Designing a minibinder against a Salmonella enterica AIDA repeat-containing protein

The target, an AIDA repeat-containing protein from Salmonella enterica or possibly one domain of it: VNSGGTQTLFDGAVSENAIINNSGVQNVSSGAVANSTTLNSGGTQHVRAGGSASGTIINASGLQNILSGGSAVSAVVNNAGTQTVNNGGHALNTVVSSGGFQRVSAGGVATGTTITNGGFQNVSSGGRTVSTTVNSGGTQTLFDGAVSENAIINNSGVQNVSSGA

The starting binder, 79 residues long: SEEEEEEDDEEERLLLQYLADALEDFRRILRMFRRSLGSSSRRRRPGLAVVGATLNNLGNAAAAFARFAAFRRRKRRRQ

Predicted complex (target, then binder):
Amino acid sequence: VNSGGTQTLFDGAVSENAIINNSGVQNVSSGAVANSTTLNSGGTQHVRAGGSASGTIINASGLQNILSGGSAVSAVVNNAGTQTVNNGGHALNTVVSSGGFQRVSAGGVATGTTITNGGFQNVSSGGRTVSTTVNSGGTQTLFDGAVSENAIINNSGVQNVSSGA
Amino acid sequence: SEEEEEEDDEEERLLLQYLADALEDFRRILRMFRRSLGSSSRRRRPGLAVVGATLNNLGNAAAAFARFAAFRRRKRRRQ
């Protein structure tokens, strides 16, 4: 997908190895599956109701936006890329490193996230994470009202918890 | 077309929501950082790195919205 172009997947469509650059957009909905998509140079992937993304690599200010009813599995977030898990969205087994950013909004759920050196996870009020692993150089931040269940903080991993004060 | 315009309206809404959320996250992380400056509490405070990362995310959101708005303006001129 080229600059400014949009690829829309629905009705069980399958995309393999798409590369979304230069503000291109990939929409994944209605039982569609996107496998091994790479987001660069501000590329965006929206995973909508009934859509699934597997193995998405998010770099160079790319955005994976997981919406209500959408699911992303095994995403890798690097180099100023962002994964946003919105209300009703679910991310499974995301790896966040090298300046990557995972944001879990109210009503969103991230399960099994691994945060490595230079990665960040911010959990907003009403957001929920389960089994996040924070390794050396990784940072998990919990805002007031965020829930982090069964987090594992290894070595020099950092967990910031809002005091409410 | 009407369908295309509706799709563009939805994309704009999603990008605006992303921008709004990024701004709120930045405001919250700054509040945590500022409050921690007056404390020697054992509770860890966010370091400058996480403040910077959250600010960078806000910049990405703003840039994404701006690029899409420019795209829509160019498309409308062609119609």
């Amino acid at each position: 997908v080229n600059s400014g172009g949009t690829q829309t997947l629905f009705d069980g469509a399958v995309s393999e190895n798409a590369i979304i650059n230069n503000s291109g957009v990939q929409n994944v909905s209605s039982g569609a599956v996107a496998n091994s998509t790479t987001l660069n140079s501000g590329g965006t992937q929206h995973v909508r109701a009934g859509g699934s993304a597997s193995g998405t690599i998010i770099n160079a200010s790319g955005l994976q936006n997981i919406l209500s009813g959408g699911s992303a599995v095994s995403a890798v977030v690097n180099n100023a890329g962002t994964q946003t898990v919105n209300n009703g969205g679910h991310a499974l087994n995301t790896v966040v490193s090298s300046g990557g950013f995972q944001r879990v909004s109210a009503g969103g759920v991230a399960t099994g996230t691994t945060i490595t050196n230079g990665g960040f996870q911010n959990v907003s009020s009403g957001g929920r994470t389960v089994s996040t692993t924070v390794n050396s150089g990784g940072t998990q931040t919990l805002f007031d009202g965020a829930v982090s269940e069964n987090a594992i903080i290894n070595n020099s991993g950092v967990q910031n918890v809002s005091s409410g004060a | 077309s009407e369908e295309e315009e509706e799709e563009d309206d939805e994309e704009e809404r999603l990008l605006l929501q992303y921008l709004a959320d990024a701004l709120e996250d930045f405001r919250r992380i700054l509040r945590m950082f500022r409050r921690s400056l007056g404390s020697s509490s054992r509770r860890r405070r966010p370091g400058l790195a996480v403040v910077g990362a959250t600010l960078n995310n806000l910049g990405n959101a703003a840039a994404a919205f701006a690029r899409f708005a420019a795209f829509r303006r160019r498309k409308r001129r062609r119609q």

The site runs across the target's strands and adjoining loops, from V25, H46 and R48 at one end, past L63, F101 and R103, to F120 and F143 at the other. The binder lays two helices on it, the first contacting the target from E10 to M32 and the second from A49 to F71. All structures and binding outcomes here are computed, and none has been measured. Each round makes substitutions in the parent sequence, the best design up to that point, and is compared with it.

1. How does E11D/Y18F affect the predicted favourability of binding? It goes down, and the parent sequence stays. In the first helix, E11 lies against target V25 and H46 and hydrogen-bonds to H46. The shorter D11 gives these up for a salt bridge to target R48 and contact with L67. As the pose shifts, F18, which lacks tyrosine's hydroxyl, moves from target L63 and T82 to R103 and S105. Either departure could account for the loss.

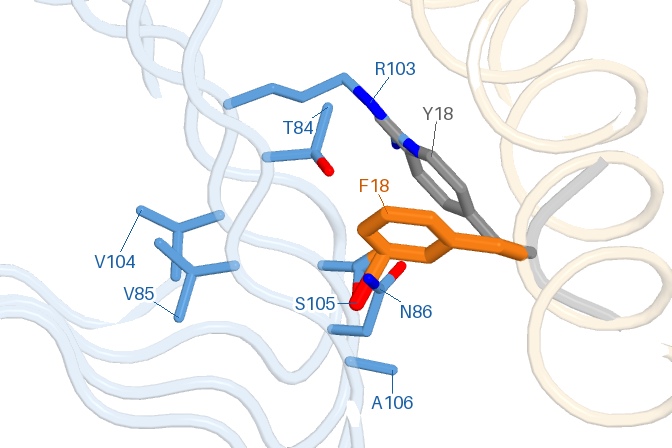
Y18F near target T84, N86, R103 and S105, with the old binder laid onto the new pose; in the close-ups, old side chains are gray, new ones orange and target residues blue. These views use one predicted model apiece and draw its polar contacts as dashes; some don't hold up in repeat predictions, and the text doesn't count them.

2. Does I29A/R42S affect how the binder is predicted to bind? It doesn't appear to, so the parent sequence is kept. I29 rests on target F143, which alanine only grazes, and neither side chain at 42 has a lasting contact. Binder V50 trades target F120 for T141, among other small rearrangements. A bulky side chain at 29 seems dispensable here.

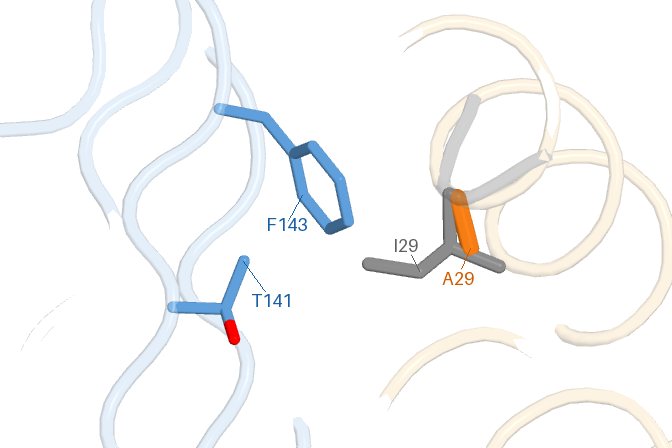
I29A beside target T141 and F143.

3. Does D25L/R35S strengthen predicted binding? No, it gets far weaker, and both substitutions are dropped. D25, in the first helix, forms a salt bridge with target R103, hydrogen-bonds to S124 and touches F143. Leucine can make neither polar interaction, and the variant cannot be placed reliably on the target. Since R35 has no stable contact in this parent sequence, losing the aspartate is the likelier cause.

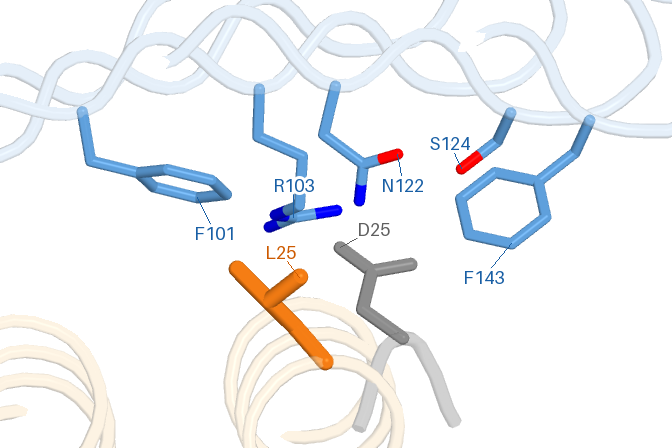
D25L among target F101, R103, N122, S124 and F143.

4. Would Y18E/P46N bind any differently from the parent sequence? Yes, more strongly in the model, and it becomes the new parent sequence. Y18 sits on target L63 and T82. Glutamate keeps the L63 contact while its carboxylate hydrogen-bonds to target T84 and pairs with R103. The pose shifts, and binder D21 loses its own bridge to R103. In the second helix, P46 brushes target N160, whereas N46 holds no contact. The new polar interactions at 18 are a plausible explanation, though removing a proline may also help the helix.

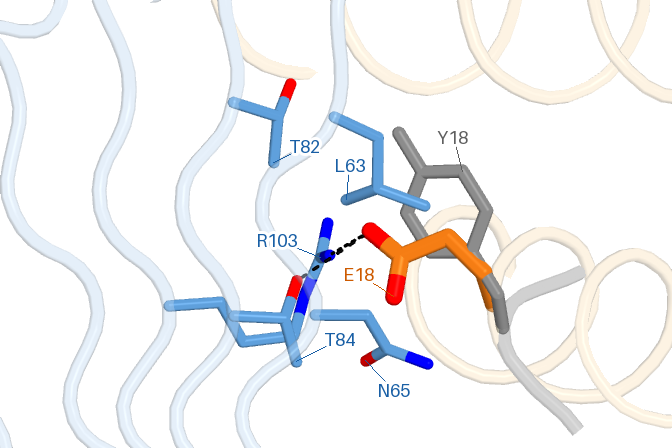
Y18E with target L63, N65, T82, T84 and R103.

5. Would M32F/N60S be a gain or a loss for predicted binding? A loss, so neither is kept. Flexible M32 spreads over target T141, F143, N160 and S162. The rigid phenylalanine keeps the last two and reaches V161, but leaves T141 and F143. In the second helix, the shorter S60 still meets target F101 and R103 but lacks asparagine's hydrogen bond to T82. Both changes may contribute.

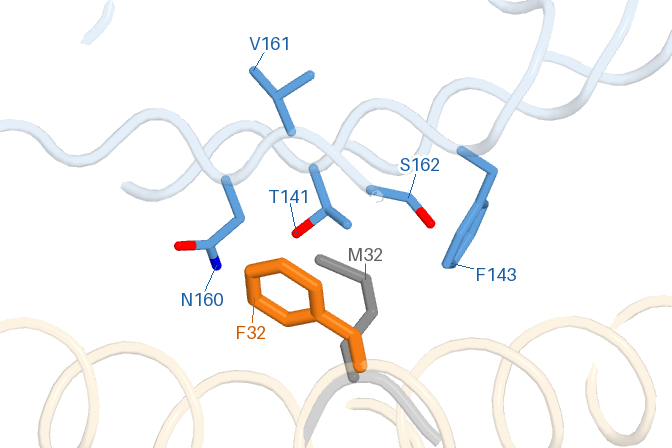
M32F with target T141, F143, N160, V161 and S162.

6. What does E11D/L14F do to the predicted favourability of binding? It falls sharply, and the parent sequence stands. D11 again abandons target V25 and H46 for R48. One helical turn along, L14 contacts target H46 and L67, while F14 keeps only L67. Neither position now holds H46, and in the shifted pose binder E18 comes off target L63. A salt bridge to R48 seems a poor exchange for the H46 patch.

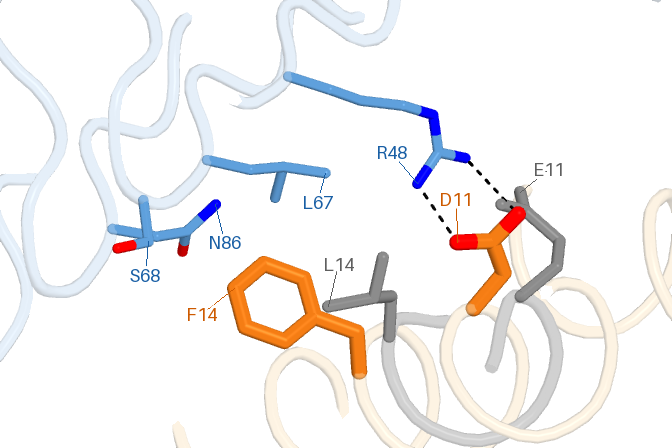
L14F/E11D near target R48, L67, S68 and N86, with the old binder laid onto the new pose.

7. Does E11H/D21L make a difference to binding? It seems to: predicted binding improves, and this is the next parent sequence. Histidine keeps glutamate's contacts with target V25 and H46, including the hydrogen bond, and its ring also covers T44. D21 is by now only at the fringe of target N86, R103 and S105, whereas leucine settles against R103, whose long side chain offers nonpolar surface. With a shift in pose, binder Q17 and N46 gain hydrogen bonds to target N86 and N160, respectively. Closer packing at either substituted position could explain the gain.

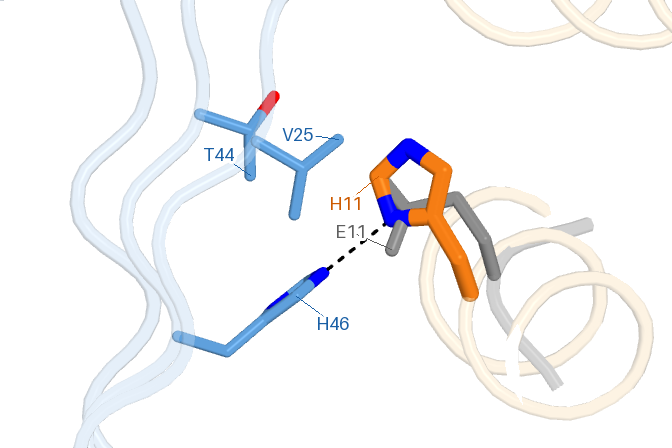
E11H against target V25, T44 and H46.

8. Does E18Q/M32L/N46W strengthen binding? No, binding is predicted to get weaker, and the variant is set aside. Q18 keeps target L63 and hydrogen-bonds to N65, T84 and R103, but a neutral amide cannot form the salt bridge. L32 retains target F143 and S162 while losing T141. W46 lies on target G137 and V158 without asparagine's hydrogen bond to N160. The result is consistent with a preference for charge at 18 and methionine at 32, but isolates neither.

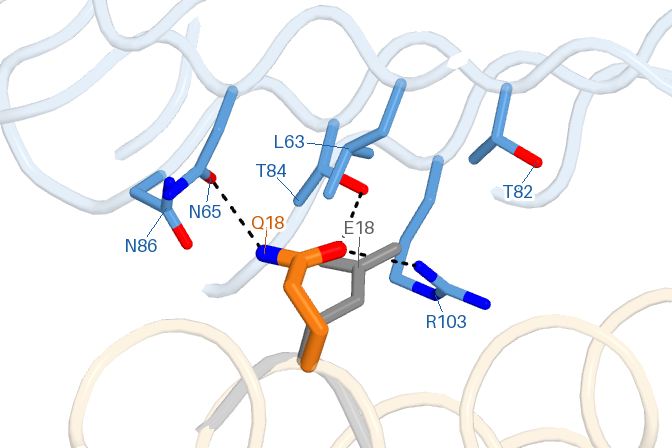
E18Q with target L63, N65, T82, T84, N86 and R103.

9. Would H11R/I29V/V50A change how strongly the binder binds? Yes, it is expected to bind far more weakly, so the parent sequence remains. Arginine stays on target V25 but reaches to the backbone of G4 and S23, leaving T44 and H46. V29 keeps target F143 and loses T141, and A50 scarcely reaches the F120 ring that valine contacts. Alanine at 29 was tolerated earlier, which points more toward positions 11 and 50.

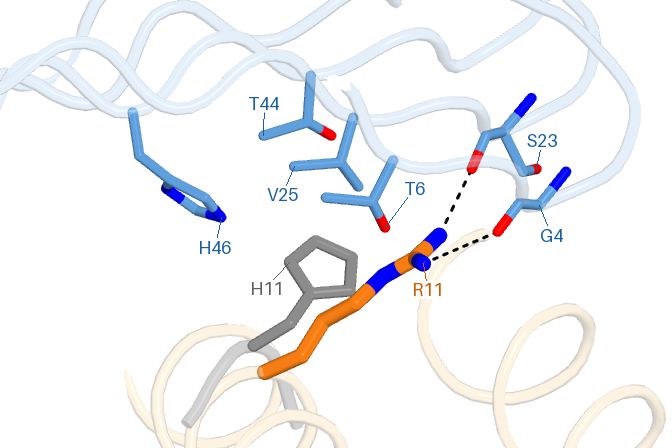
H11R with target G4, T6, S23, V25, T44 and H46.

10. Is F33M/A49D/N60D a gain or a loss in the predictions? Neither one, and it is not carried forward. Position 33 has no persistent contact with either side chain, and 49 only skims target F120 before and after. N60 now donates a hydrogen bond to the backbone of target A80, which a charged aspartate cannot do. That bond disappears at little apparent cost, suggesting that these positions are peripheral in this pose.

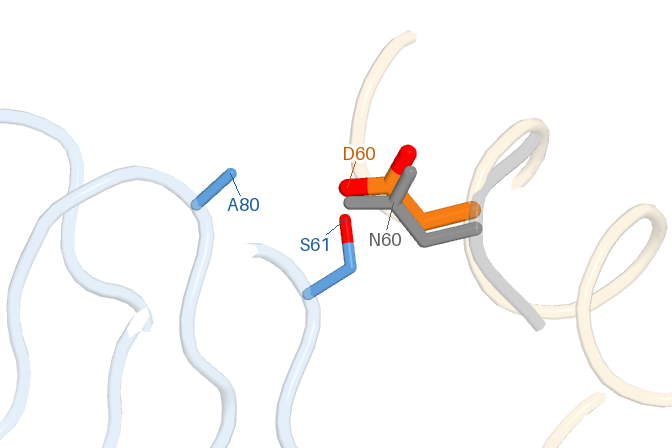
N60D near target S61 and A80.

11. How is the computed favourability of binding affected by D25Y/F71L? It drops steeply, and both are rejected. Tyrosine puts a large neutral ring where D25 engages target R103 and S124, and no dependable pose emerges. F71, far along the second helix, makes only glancing contact with target S3 and G4. As in round 3, the missing carboxylate at 25 is the stronger suspect.

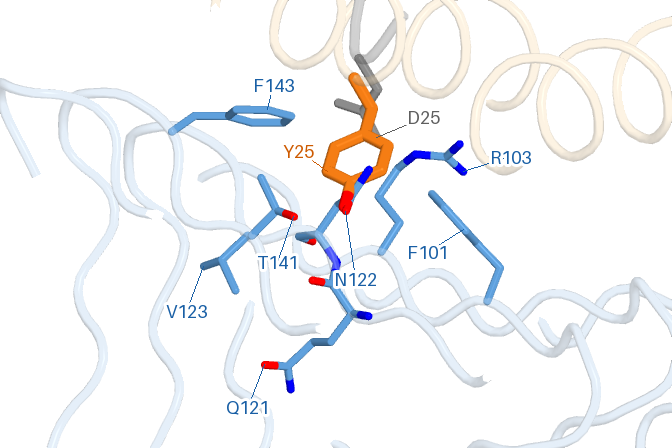
D25Y near target F101, R103, N122, T141 and F143, with the variant laid onto the earlier design's pose.

12. Does E7T/L21Q/F71Q affect predicted binding? Not noticeably, so the parent sequence is unchanged. Glutamine at 21 preserves leucine's contact with target R103 and adds hydrogen bonds to N86 and S105. Position 7 stays at the margin near target T6, as does 71 near G4. Position 21 may need reach more than hydrophobicity, and the tolerated loss of F71 strengthens the case against D25Y in the previous round.

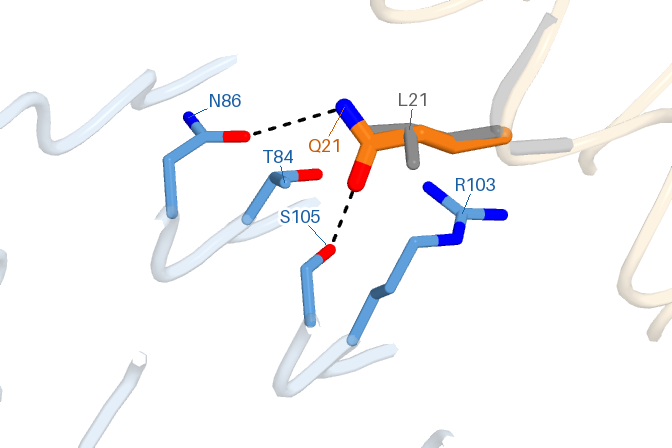
L21Q with target T84, N86, R103 and S105.

13. Does A22E/I29Y/R67L strengthen binding in the model? No, it becomes much weaker, and none is retained. E22 turns a faint contact with target R103 into a salt bridge. Y29 keeps target T141 and F143 and adds hydrogen bonds to N122 and T141. L67 cannot make arginine's hydrogen bond to target S23. Elsewhere, binder Q17, D25 and N57 lose their respective contacts with target N86, F143 and T82. The contacts give no clear explanation for so large a loss, though tyrosine's bulk or another acid near E18 and D25 might disturb the fit.

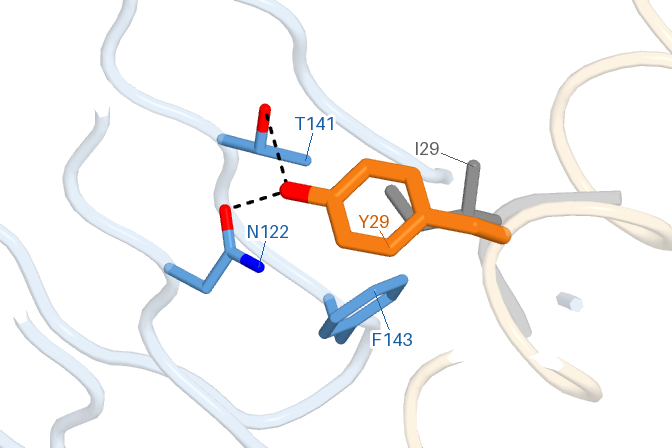
I29Y with target N122, T141 and F143.

14. Would R28E/G47L/G52R bind differently from the parent sequence? Yes, more strongly by prediction, and it takes over as the parent sequence. Position 28 lies against target F143 with either charge. In the second helix, leucine gives position 47 a new contact with target N160, while R52, like the glycine before it, has no regular partner. Binder M32 also reaches target N160, V50 reaches T141 and T54 hydrogen-bonds to N122, although N46 loses its bond to N160. Added packing may be responsible, and replacing two glycines could also steady the helix.

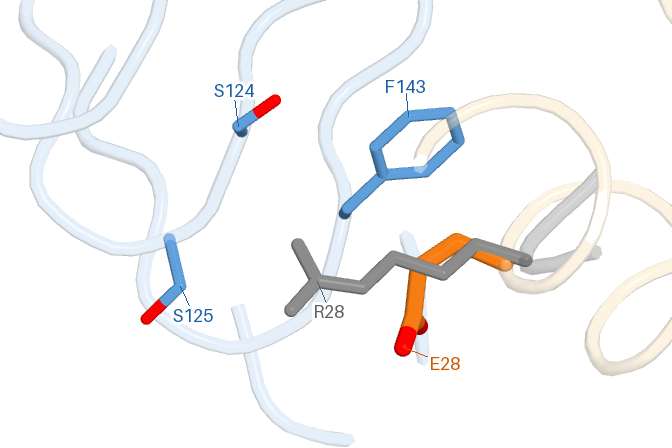
R28E near target S124, S125 and F143.

15. Would L21D/L47A be a gain or a loss for modelled binding? A loss, so both leucines stay. L21 rests on target R103 and S105, which aspartate hardly reaches, despite a charge that could complement R103. A47 loses the contact with target N160, and binder V50 comes off T141. The result supports longer side chains at one or both positions.

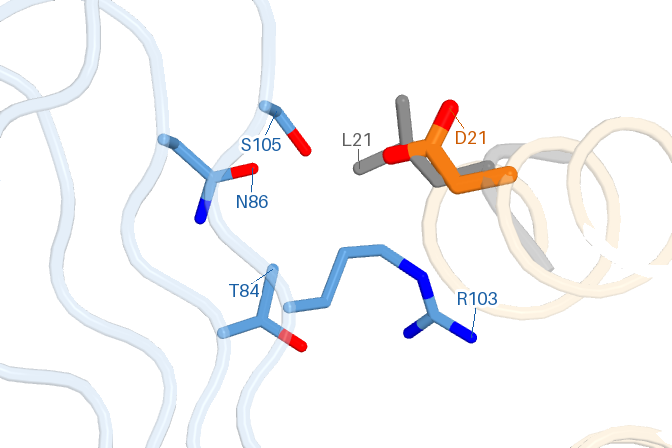
L21D with target T84, N86, R103 and S105.

16. What happens to the predicted favourability of binding with L15F/A22P/A53D? It goes down a long way, and the variant is discarded. The model finds no convincing pose, so only the old contacts can guide an explanation. A53 sits on target F120, an aromatic surface ill suited to a buried charge. L15 is at the edge of target T44 and L63, and A22 at the edge of R103, but a proline at 22 could kink the first helix between E18 and D25. Any of the three might contribute.

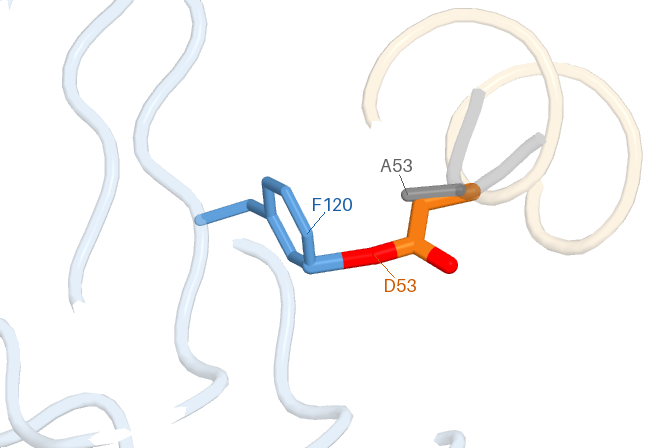
A53D beside target F120.

17. Does E28K/R35K affect how the binder binds? It doesn't appear to in the model, and the parent sequence is kept. K28 contacts target F143 just as glutamate and arginine do, so charge seems unimportant there. R35, which now forms a salt bridge with target D144, gives way to a lysine with no steady partner. That bridge evidently adds little to the prediction.

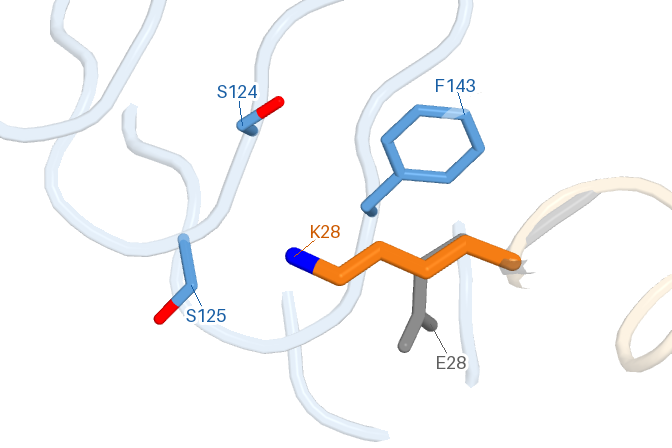
E28K near target S124, S125 and F143.

The best design overall comes from round 14 and carries E11H/Y18E/D21L/R28E/P46N/G47L/G52R. It is predicted to bind far better than the starting binder, with a confidently modelled interface.

Its sequence: SEEEEEEDDEHERLLLQELALALEDFREILRMFRRSLGSSSRRRRNLLAVVRATLNNLGNAAAAFARFAAFRRRKRRRQ

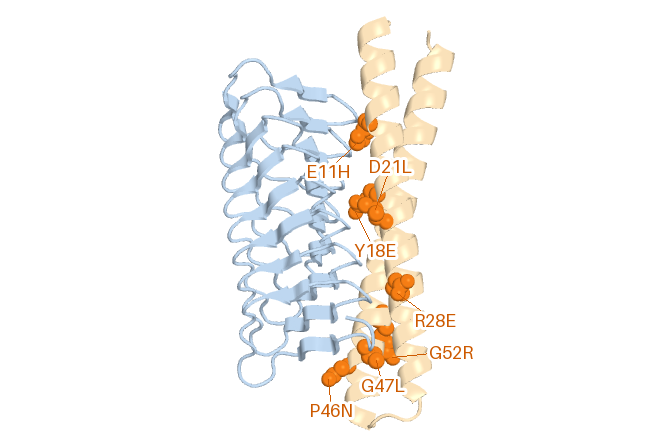
The final complex, with the target pale blue, the binder pale orange and the side chains that differ from the start as orange spheres.

Because the substitutions come in groups, the preferences at single positions are inferences. The predictions favor a binder that meets target R103 with carboxylates from E18 and D25, which also hydrogen-bond to target T84 and S124, and with a longer neutral side chain, leucine or glutamine, at 21. They favor covering target H46 with histidine at 11 and leucine at 14, and methionine at 32 across target T141 and F143. On the second helix, the favored design sets compact, nonpolar V50 and A53 on target F120 and L47 on N160, while T54 hydrogen-bonds to target N122 and N57 to T82 and R103. Binder positions 7, 28, 33, 35, 42, 49 and 71 look more forgiving.

The changes to avoid, on these predictions, are replacing D25 with a hydrophobic residue and drawing position 11 away from target H46. Removing the charge at 18, an aspartate at 21 or 53, an aromatic ring at 14, 29 or 32, and a proline within the first helix also warrant caution.